The target is an HNH/Endo VII superfamily nuclease toxin from Eubacteriales, or possibly one domain of it: MKGYNSDYGGGGNGKAVNGEDYNGAGSKSVGRVDSVNITADVHSVPTTGEPNSVSKNYKDGKLDSERYYDGDGNAYLDIDYSDHGNPKTHPKVPHEHNIWFDNDGGFHRGRDKGINK

The starting binder is an antibody Fv: VH: EVQLQESGPSLVKPSQTLSLTCSVTGDSITSGAQSWIRKFPGNKLEYMGYISSRGRAYYHPSLKSRISITRDTSKNQHYLQLSSVTTEDTATYYCANGIMNYWGEGTLVTVSA VL: DIVLTQSPATLSVTPGDSVSLSCRASQSKSINVHWYQQKSHESPRLLIKYTSKLASGIPSRFSGSGSGTDFTLSINSVETEDFGMYFCQQNSGVKFTFGGGTKLEIK

Here is the predicted structure of the unmutated complex.
Amino acid sequence: MKGYNSDYGGGGNGKAVNGEDYNGAGSKSVGRVDSVNITADVHSVPTTGEPNSVSKNYKDGKLDSERYYDGDGNAYLDIDYSDHGNPKTHPKVPHEHNIWFDNDGGFHRGRDKGINK
Amino acid sequence: EVQLQESGPSLVKPSQTLSLTCSVTGDSITSGAQSWIRKFPGNKLEYMGYISSRGRAYYHPSLKSRISITRDTSKNQHYLQLSSVTTEDTATYYCANGIMNYWGEGTLVTVSA
Amino acid sequence: DIVLTQSPATLSVTPGDSVSLSCRASQSKSINVHWYQQKSHESPRLLIKYTSKLASGIPSRFSGSGSGTDFTLSINSVETEDFGMYFCQQNSGVKFTFGGGTKLEIK
Repeated sequence: MKGYNSDYGGGGNGKAVNGEDYNGAGSKSVGRVDSVNITADVHSVPTTGEPNSVSKNYKDGKLDSERYYDGDGNAYLDIDYSDHGNPKTHPKVPHEHNIWFDNDGGFHRGRDKGINK
Repeated sequence: EVQLQESGPSLVKPSQTLSLTCSVTGDSITSGAQSWIRKFPGNKLEYMGYISSRGRAYYHPSLKSRISITRDTSKNQHYLQLSSVTTEDTATYYCANGIMNYWGEGTLVTVSA
Repeated sequence: DIVLTQSPATLSVTPGDSVSLSCRASQSKSINVHWYQQKSHESPRLLIKYTSKLASGIPSRFSGSGSGTDFTLSINSVETEDFGMYFCQQNSGVKFTFGGGTKLEIK
């Protein structure tokens, strides 16, 4: 099966090849999405996953976050839909975080920033 | 159908550089990660490293000073170089793609004086 | 770094038995584990991806489960073609590791 979408990617709400919806908040940072995985009430979402996929993490029945994986299966973008309840840091939601791996394979998650529309 | 095939010498002398080629058909090597793995006598596997879809290589820390993984996208091949080999590098060497859905047949490399 | 410890090192069974193979991670990092089978003179074969997803073409008698530090490969009613080595593997970020393997052999 060649479920490869060669466009920009979703850039927001859309359907993966397996018929599952993803949100994406309209972000232009969202690349190709071939499948959607659902998780609930996990402490942290894995830093690697299926190539060209998104993991939608729900807390208390509400979408909490999405983690996007590139063609190598590496996380590259988080979109947070909750502010995590911190009274001293209430960043506007939704927001995104860039994710990258350094030369030694170390995982890095950047600062929250507004959705790249 | 994706197929991978390793090629290179089966005998290498200590202190030399081991050079292997992985030839891939049925998919582009730029579609995902392309990995090298070796199996030692005694059935132990070691993940050596991979080259990403975008061409960035990542290596096992124990090999960091001796290993190089590169590719030629026009030939749809990727390459392993392991320098300064010793008899402890004797193993069957495999290439694999993606999350290692497809593996090559493997090639036994013996390091011997 | 995450170390994967597989147990037992060898498991001797009769065809038709149901078995479970263990893979324990040294850290609880919300990892996924992949499982591979390697028979004599063959290349490894992906059985289970992302802890519990059956790989394409793999018989349904194979299943995977686990979370945190404890992961399990189960084989319901072992068949003669199932004997061989079994490896778990994880990648934490771009750092990949294999477990030491479990040999499944005929009793």

The site spans the target's strand residues S35 to T39, F101, D102 and G105, and its loop residues D41, S44, P46 to P51, G71 to N74, N103 and D104. Binder residues are marked HC (heavy chain) or LC (light chain) and numbered sequentially along each chain. All structures and binding outcomes here are computer predictions, not measurements. Each candidate is compared with the parent sequence, the best design so far.

We begin with LC N to D at position 91 and V to L at position 94, which may render the binder more potent, by prediction. In CDR-L3, D91 keeps a hydrogen bond to target T48, though not the one from its backbone. The longer L94 adds target N74 to its packing against F101 and G105, and LC N32 gains hydrogen bonds to T48. This candidate becomes the parent.

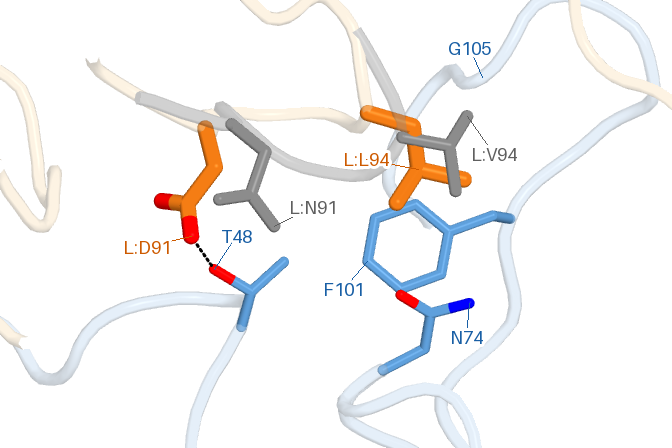
LC V to L at 94 and N to D at 91 near target T48, N74, F101 and G105, with old side chains gray, new ones orange and target residues blue. The close-ups each come from a single predicted structure, whose polar contacts are dashed; only those that persist from model to model count as bonds in the text.

With LC S to V at position 30 and Y to D at position 50, predicted target engagement is greatly reduced. The candidate cannot be placed reliably. Valine lacks the hydroxyl with which LC S30 bonds to target S44, and aspartate puts a negative charge where LC Y50 lies against target G49 and the acidic E50.

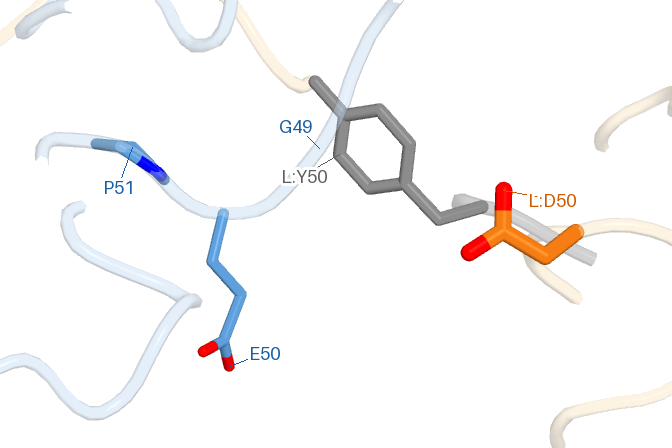
LC Y to D at 50, with target G49, E50 and P51.

Substituting LC K to V at position 29, G to N at position 93 and L back to V at position 94 is predicted to strengthen binding greatly. LC N93 makes a backbone hydrogen bond to target T48, where glycine only grazed the site. LC V29 brushes target P46, and V94 packs on F101 alone. LC S30 moves from target S44 to P46, LC I31 meets N37, and HC Y50 bonds to N74, although LC N32 loses a bond to T48. The spread of changes suggests that the whole interface reseats. All three substitutions carry forward.

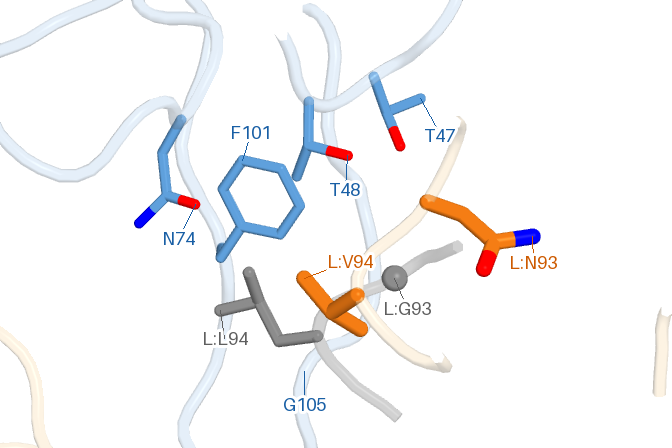
LC L to V at 94 and G to N at 93, with target T47, T48, N74, F101 and G105.

HC S to Y at position 53 with LC V to P at position 94 renders the binder far less potent in the model. HC Y53 packs along target D70 to D72 but gives up serine's side-chain hydrogen bond to D72. LC P94 adds contact with T48, while LC I31 leaves N37. The extra packing may not repay the lost bond, or proline may constrain CDR-L3.

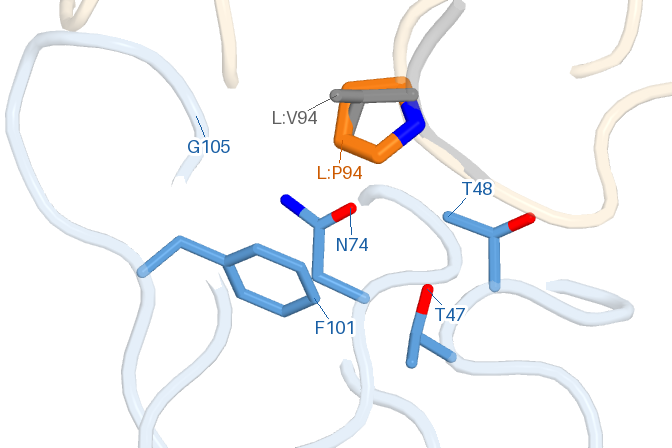
LC V to P at 94, with target T47, T48, N74, F101 and G105.

HC R to K at position 56 with LC D to E at position 91 is computed to be strongly unfavorable. No dependable binding arrangement emerges. In the parent, HC R56 bonds to target N103 and the F101 backbone, and LC D91 bonds through its backbone to T48. Both substitutions preserve charge, so shape may matter: lysine lacks arginine's branched donors, and glutamate is longer than aspartate.

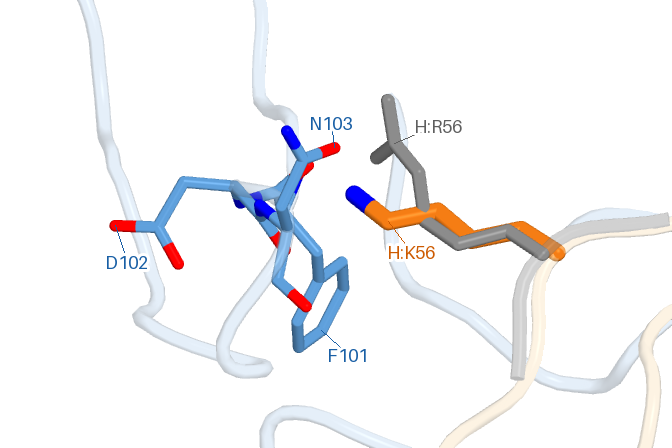
HC R to K at 56, overlaid on the parent's pose, with target F101, D102 and N103.

The expected effect of HC R to K at position 56, LC S to R at position 30 and LC D to I at position 91 is very detrimental. The pose is again uncertain. Besides altering HC R56, this candidate puts a long cation beside target P46 and a hydrophobic group near the polar T48.

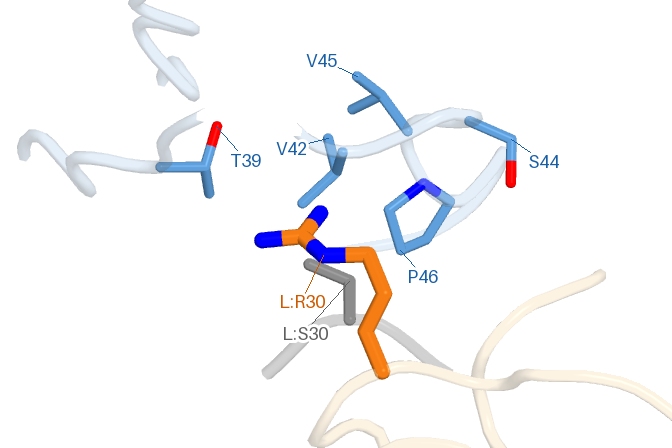
LC S to R at 30, with target T39, V42, S44, V45 and P46.

LC S to G at position 30 and Y to W at position 50 may render the binder much less potent, as modelled. Glycine scarcely reaches target P46. Tryptophan still packs on target G49 and E50 but loses tyrosine's hydrogen bonds to their backbone, which suggests that an aromatic ring alone is insufficient. A new bond from LC S92 to T48 does not compensate.

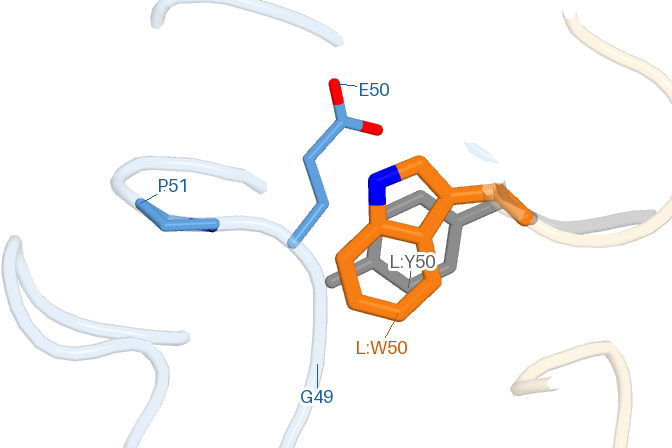
LC Y to W at 50, with target G49, E50 and P51.

With HC A to D at position 57, LC V to L at position 29 and LC K to Q at position 53, computed engagement falls sharply. The model settles on no clear complex. HC A57 and LC V29 are marginal contacts, whereas LC K53 bonds to target N37 and forms a salt bridge with E50. Neutral glutamine cannot make that bridge, a plausible cause.

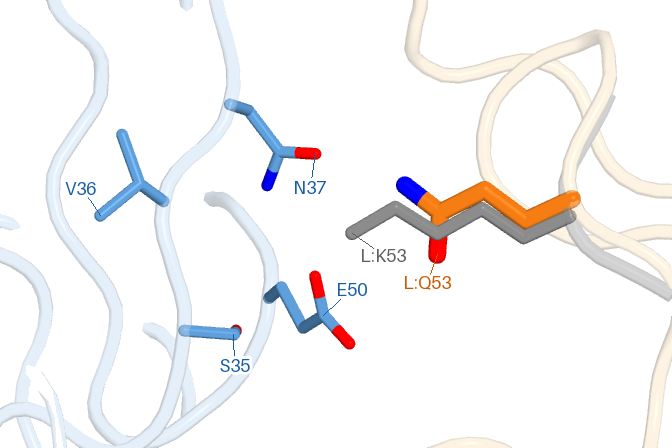
LC K to Q at 53, overlaid on the parent's pose, with target S35, V36, N37 and E50.

Substituting HC S to E at position 53, HC R to H at position 54 and LC S to W at position 30 is predicted to weaken binding greatly. The placement is unreliable, so we reason from the parent. Target D72 would lose a hydroxyl partner and a nearby positive charge while gaining an acidic neighbor. Tryptophan may also crowd target P46.

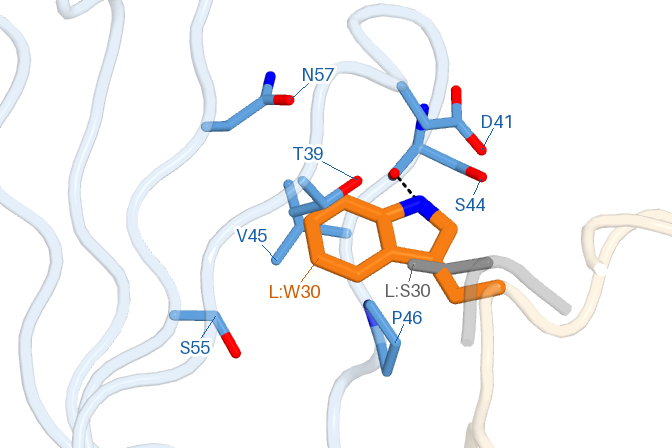
LC S to W at 30, with target T39, D41, S44 to P46, S55 and N57.

HC R to K at position 56 with LC Y to D at position 50 renders the binder far less potent by prediction. No trustworthy pose results. Both have appeared before with other partners, and together they disturb the hydrogen bonding around target N103 and E50.

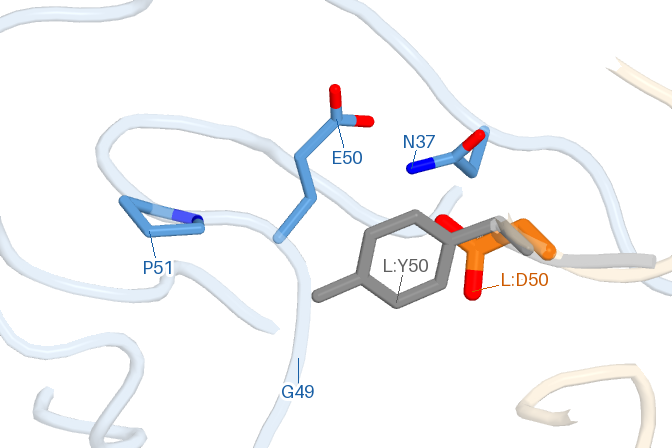
LC Y to D at 50, overlaid on the parent's pose, with target N37, G49, E50 and P51.

LC Y to R at position 50 with N to T at position 93 is modelled as strongly unfavorable. The binding geometry is unresolved. Arginine might seem to suit target E50, but it sacrifices the phenol that fits against G49 and E50. Branched threonine could also disturb the LC N93 backbone bond to target T48.

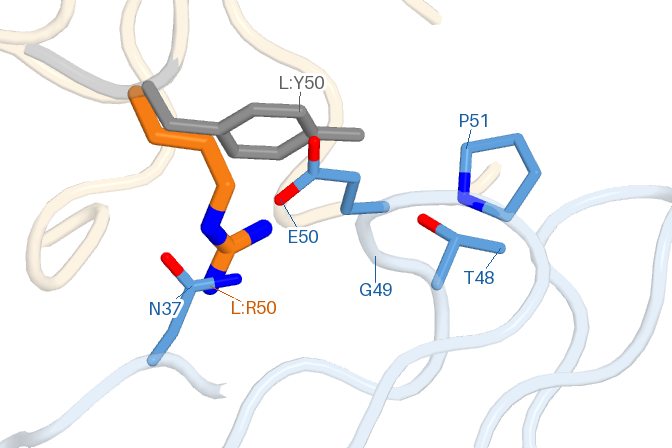
LC Y to R at 50, overlaid on the parent's pose, with target N37 and T48 to P51.

The predicted effect of HC S to M at position 52 and G to R at position 98 is highly favorable. In CDR-H2, methionine packs on target D72, which serine hardly reached. In CDR-H3, glycine had no steady contact, but arginine bonds to the backbone of target G49 and D72 and packs on D72. It links two target loops, and its charge probably suits this acidic area. This candidate becomes the parent.

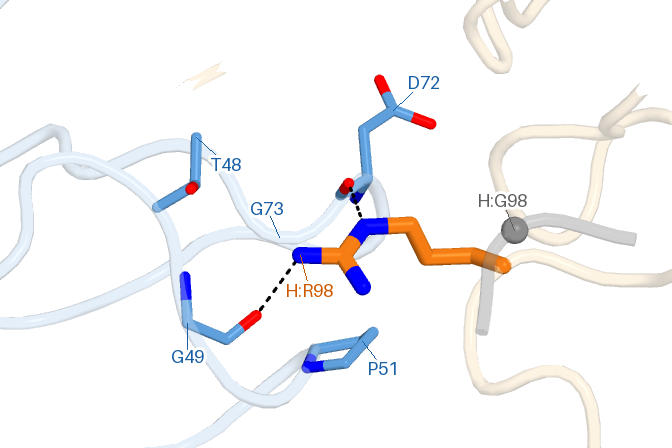
HC G to R at 98, with target T48, G49, P51, D72 and G73.

HC R to Y at position 98 with LC S to D at position 28 may render the binder much less potent, the model suggests. Tyrosine packs on target P51, D72 and G73 without arginine's hydrogen bonds, and HC A33 stops packing on D72. LC position 28 trades its bond to target D41 for one to the H43 backbone, perhaps because the acids repel.

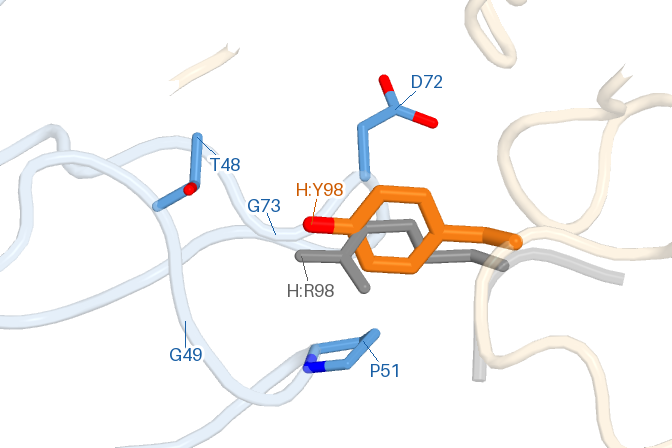
HC R to Y at 98, with target T48, G49, P51, D72 and G73.

With LC N to Y at position 32 and D to R at position 91, predicted engagement is greatly reduced. LC Y32 packs on target P46 and G49 but drops asparagine's bond to the T48 backbone, while LC R91 keeps its own backbone bond to T48. HC R98 loses its G49 bond and D72 packing, and LC I31 leaves T39, so the added bulk may displace neighbors.

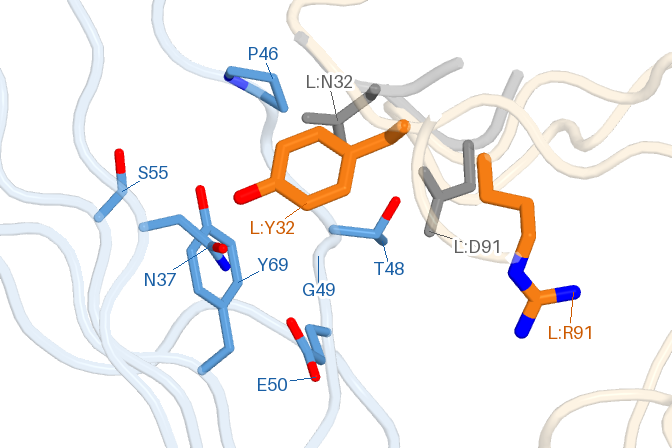
LC N to Y at 32 and D to R at 91, with target residues including P46, T48, G49 and E50.

Substituting LC Y to K at position 50 and D to E at position 91 is expected to weaken binding greatly. Lysine packs on target N37 and E50 but loses tyrosine's bonds to the target backbone, and LC K53 loses its salt bridge to E50. LC E91 retains the T48 bond and adds G49 packing, and LC V94 and F96 now meet T48. These gains apparently do not offset the polar losses.

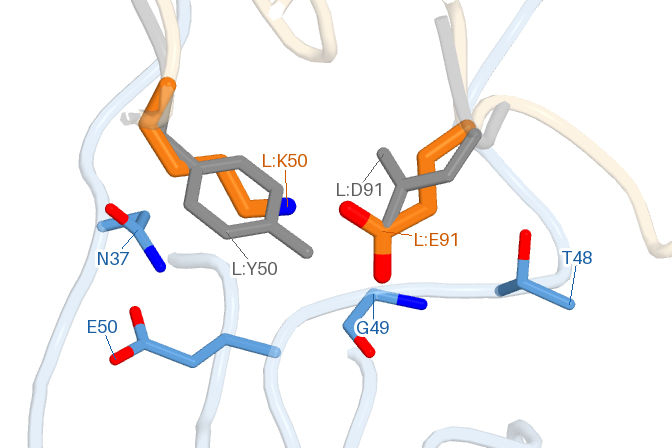
LC Y to K at 50 and D to E at 91, with target N37, T48, G49 and E50.

HC S to G at position 53 with LC I to Y at position 31 renders the binder less potent in the model. Tyrosine packs on target N37 and T39 just as isoleucine does, and LC S92 gains a backbone bond to T47. Glycine keeps only the backbone bond to target D72, so the missing hydroxyl is the likelier cost.

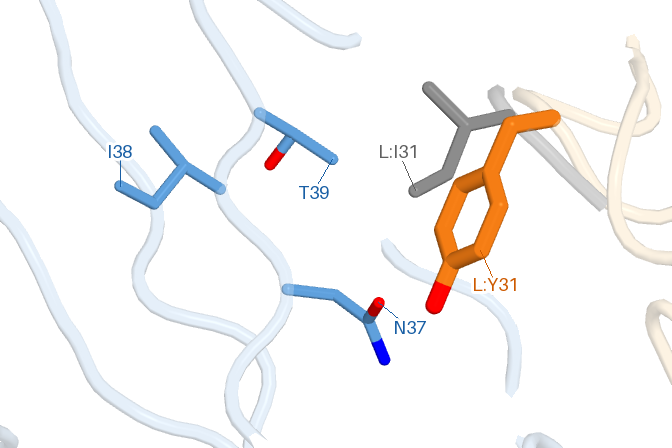
LC I to Y at 31, with target N37, I38 and T39.

HC S to N at position 53 with LC K to G at position 53 is predicted to be unfavorable. Asparagine keeps the backbone bond to target D72 and packs there, but does not reproduce serine's side-chain bond. Glycine gives up lysine's contacts with target V36, N37 and E50.

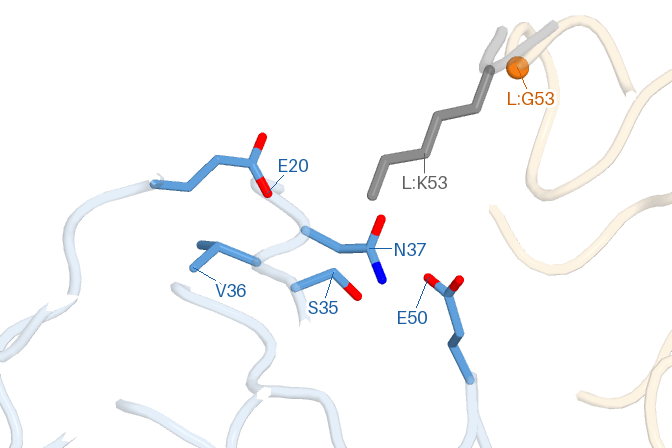
LC K to G at 53, with target E20, S35, V36, N37 and E50.

The computed effect of LC I to R at position 31 and D to T at position 91 is detrimental. Arginine finds no steady contact where isoleucine packs on target N37 and T39. Threonine keeps the backbone bond to T48, and packing appears at target T48 and D104. However, HC R98 loses its bond to G49, LC Y50 its packing there, and LC K49 its salt bridge to E50.

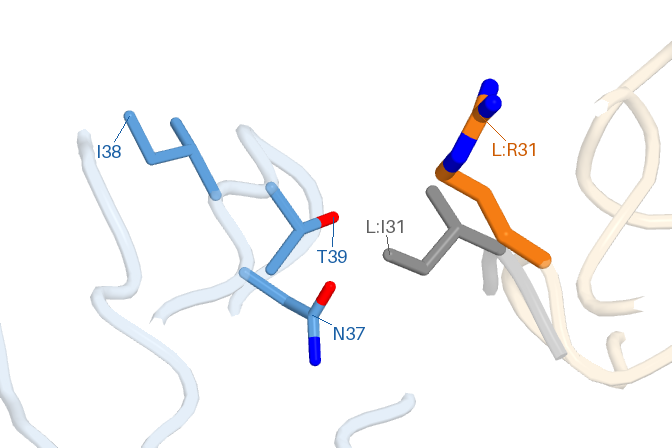
LC I to R at 31, with target N37, I38 and T39.

The best design is therefore the one that introduces HC M52 and R98, and it also carries LC V29, D91 and N93. Its interface is modelled with confidence, and it is predicted to bind far better than the start.

Its sequence is: VH: EVQLQESGPSLVKPSQTLSLTCSVTGDSITSGAQSWIRKFPGNKLEYMGYIMSRGRAYYHPSLKSRISITRDTSKNQHYLQLSSVTTEDTATYYCANRIMNYWGEGTLVTVSA VL: DIVLTQSPATLSVTPGDSVSLSCRASQSVSINVHWYQQKSHESPRLLIKYTSKLASGIPSRFSGSGSGTDFTLSINSVETEDFGMYFCQQDSNVKFTFGGGTKLEIK

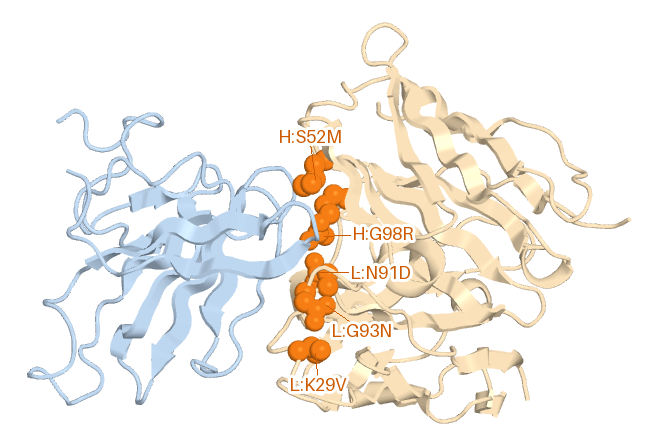
The final complex, with the target pale blue, the binder pale orange and side chains that differ from the start as orange spheres.

What does this target want? Every candidate combines substitutions, so single-position preferences are inferences. Around target D72, the predictions favor a small hydroxyl at HC 53, flexible packing at HC 52, and an arginine at HC 98 that also reaches the G49 backbone. At target G49 and E50, they favor tyrosine at LC 50, supported by lysines at LC 49 and 53. Along target P46 to T48, they favor compact residues that preserve the hydrogen bonding and fit: LC S30, N32, D91 and N93. LC I31 supplies packing on target N37 and T39, LC V94 packs on F101, and HC R56 bonds to the F101 to N103 segment.

The predictions argue against bulky residues along the target's P46 to T48 loop, acids facing D72 or E50, and trading a hydrogen bond for more packing. Even a charge-preserving substitution, such as lysine for HC R56, deserves caution.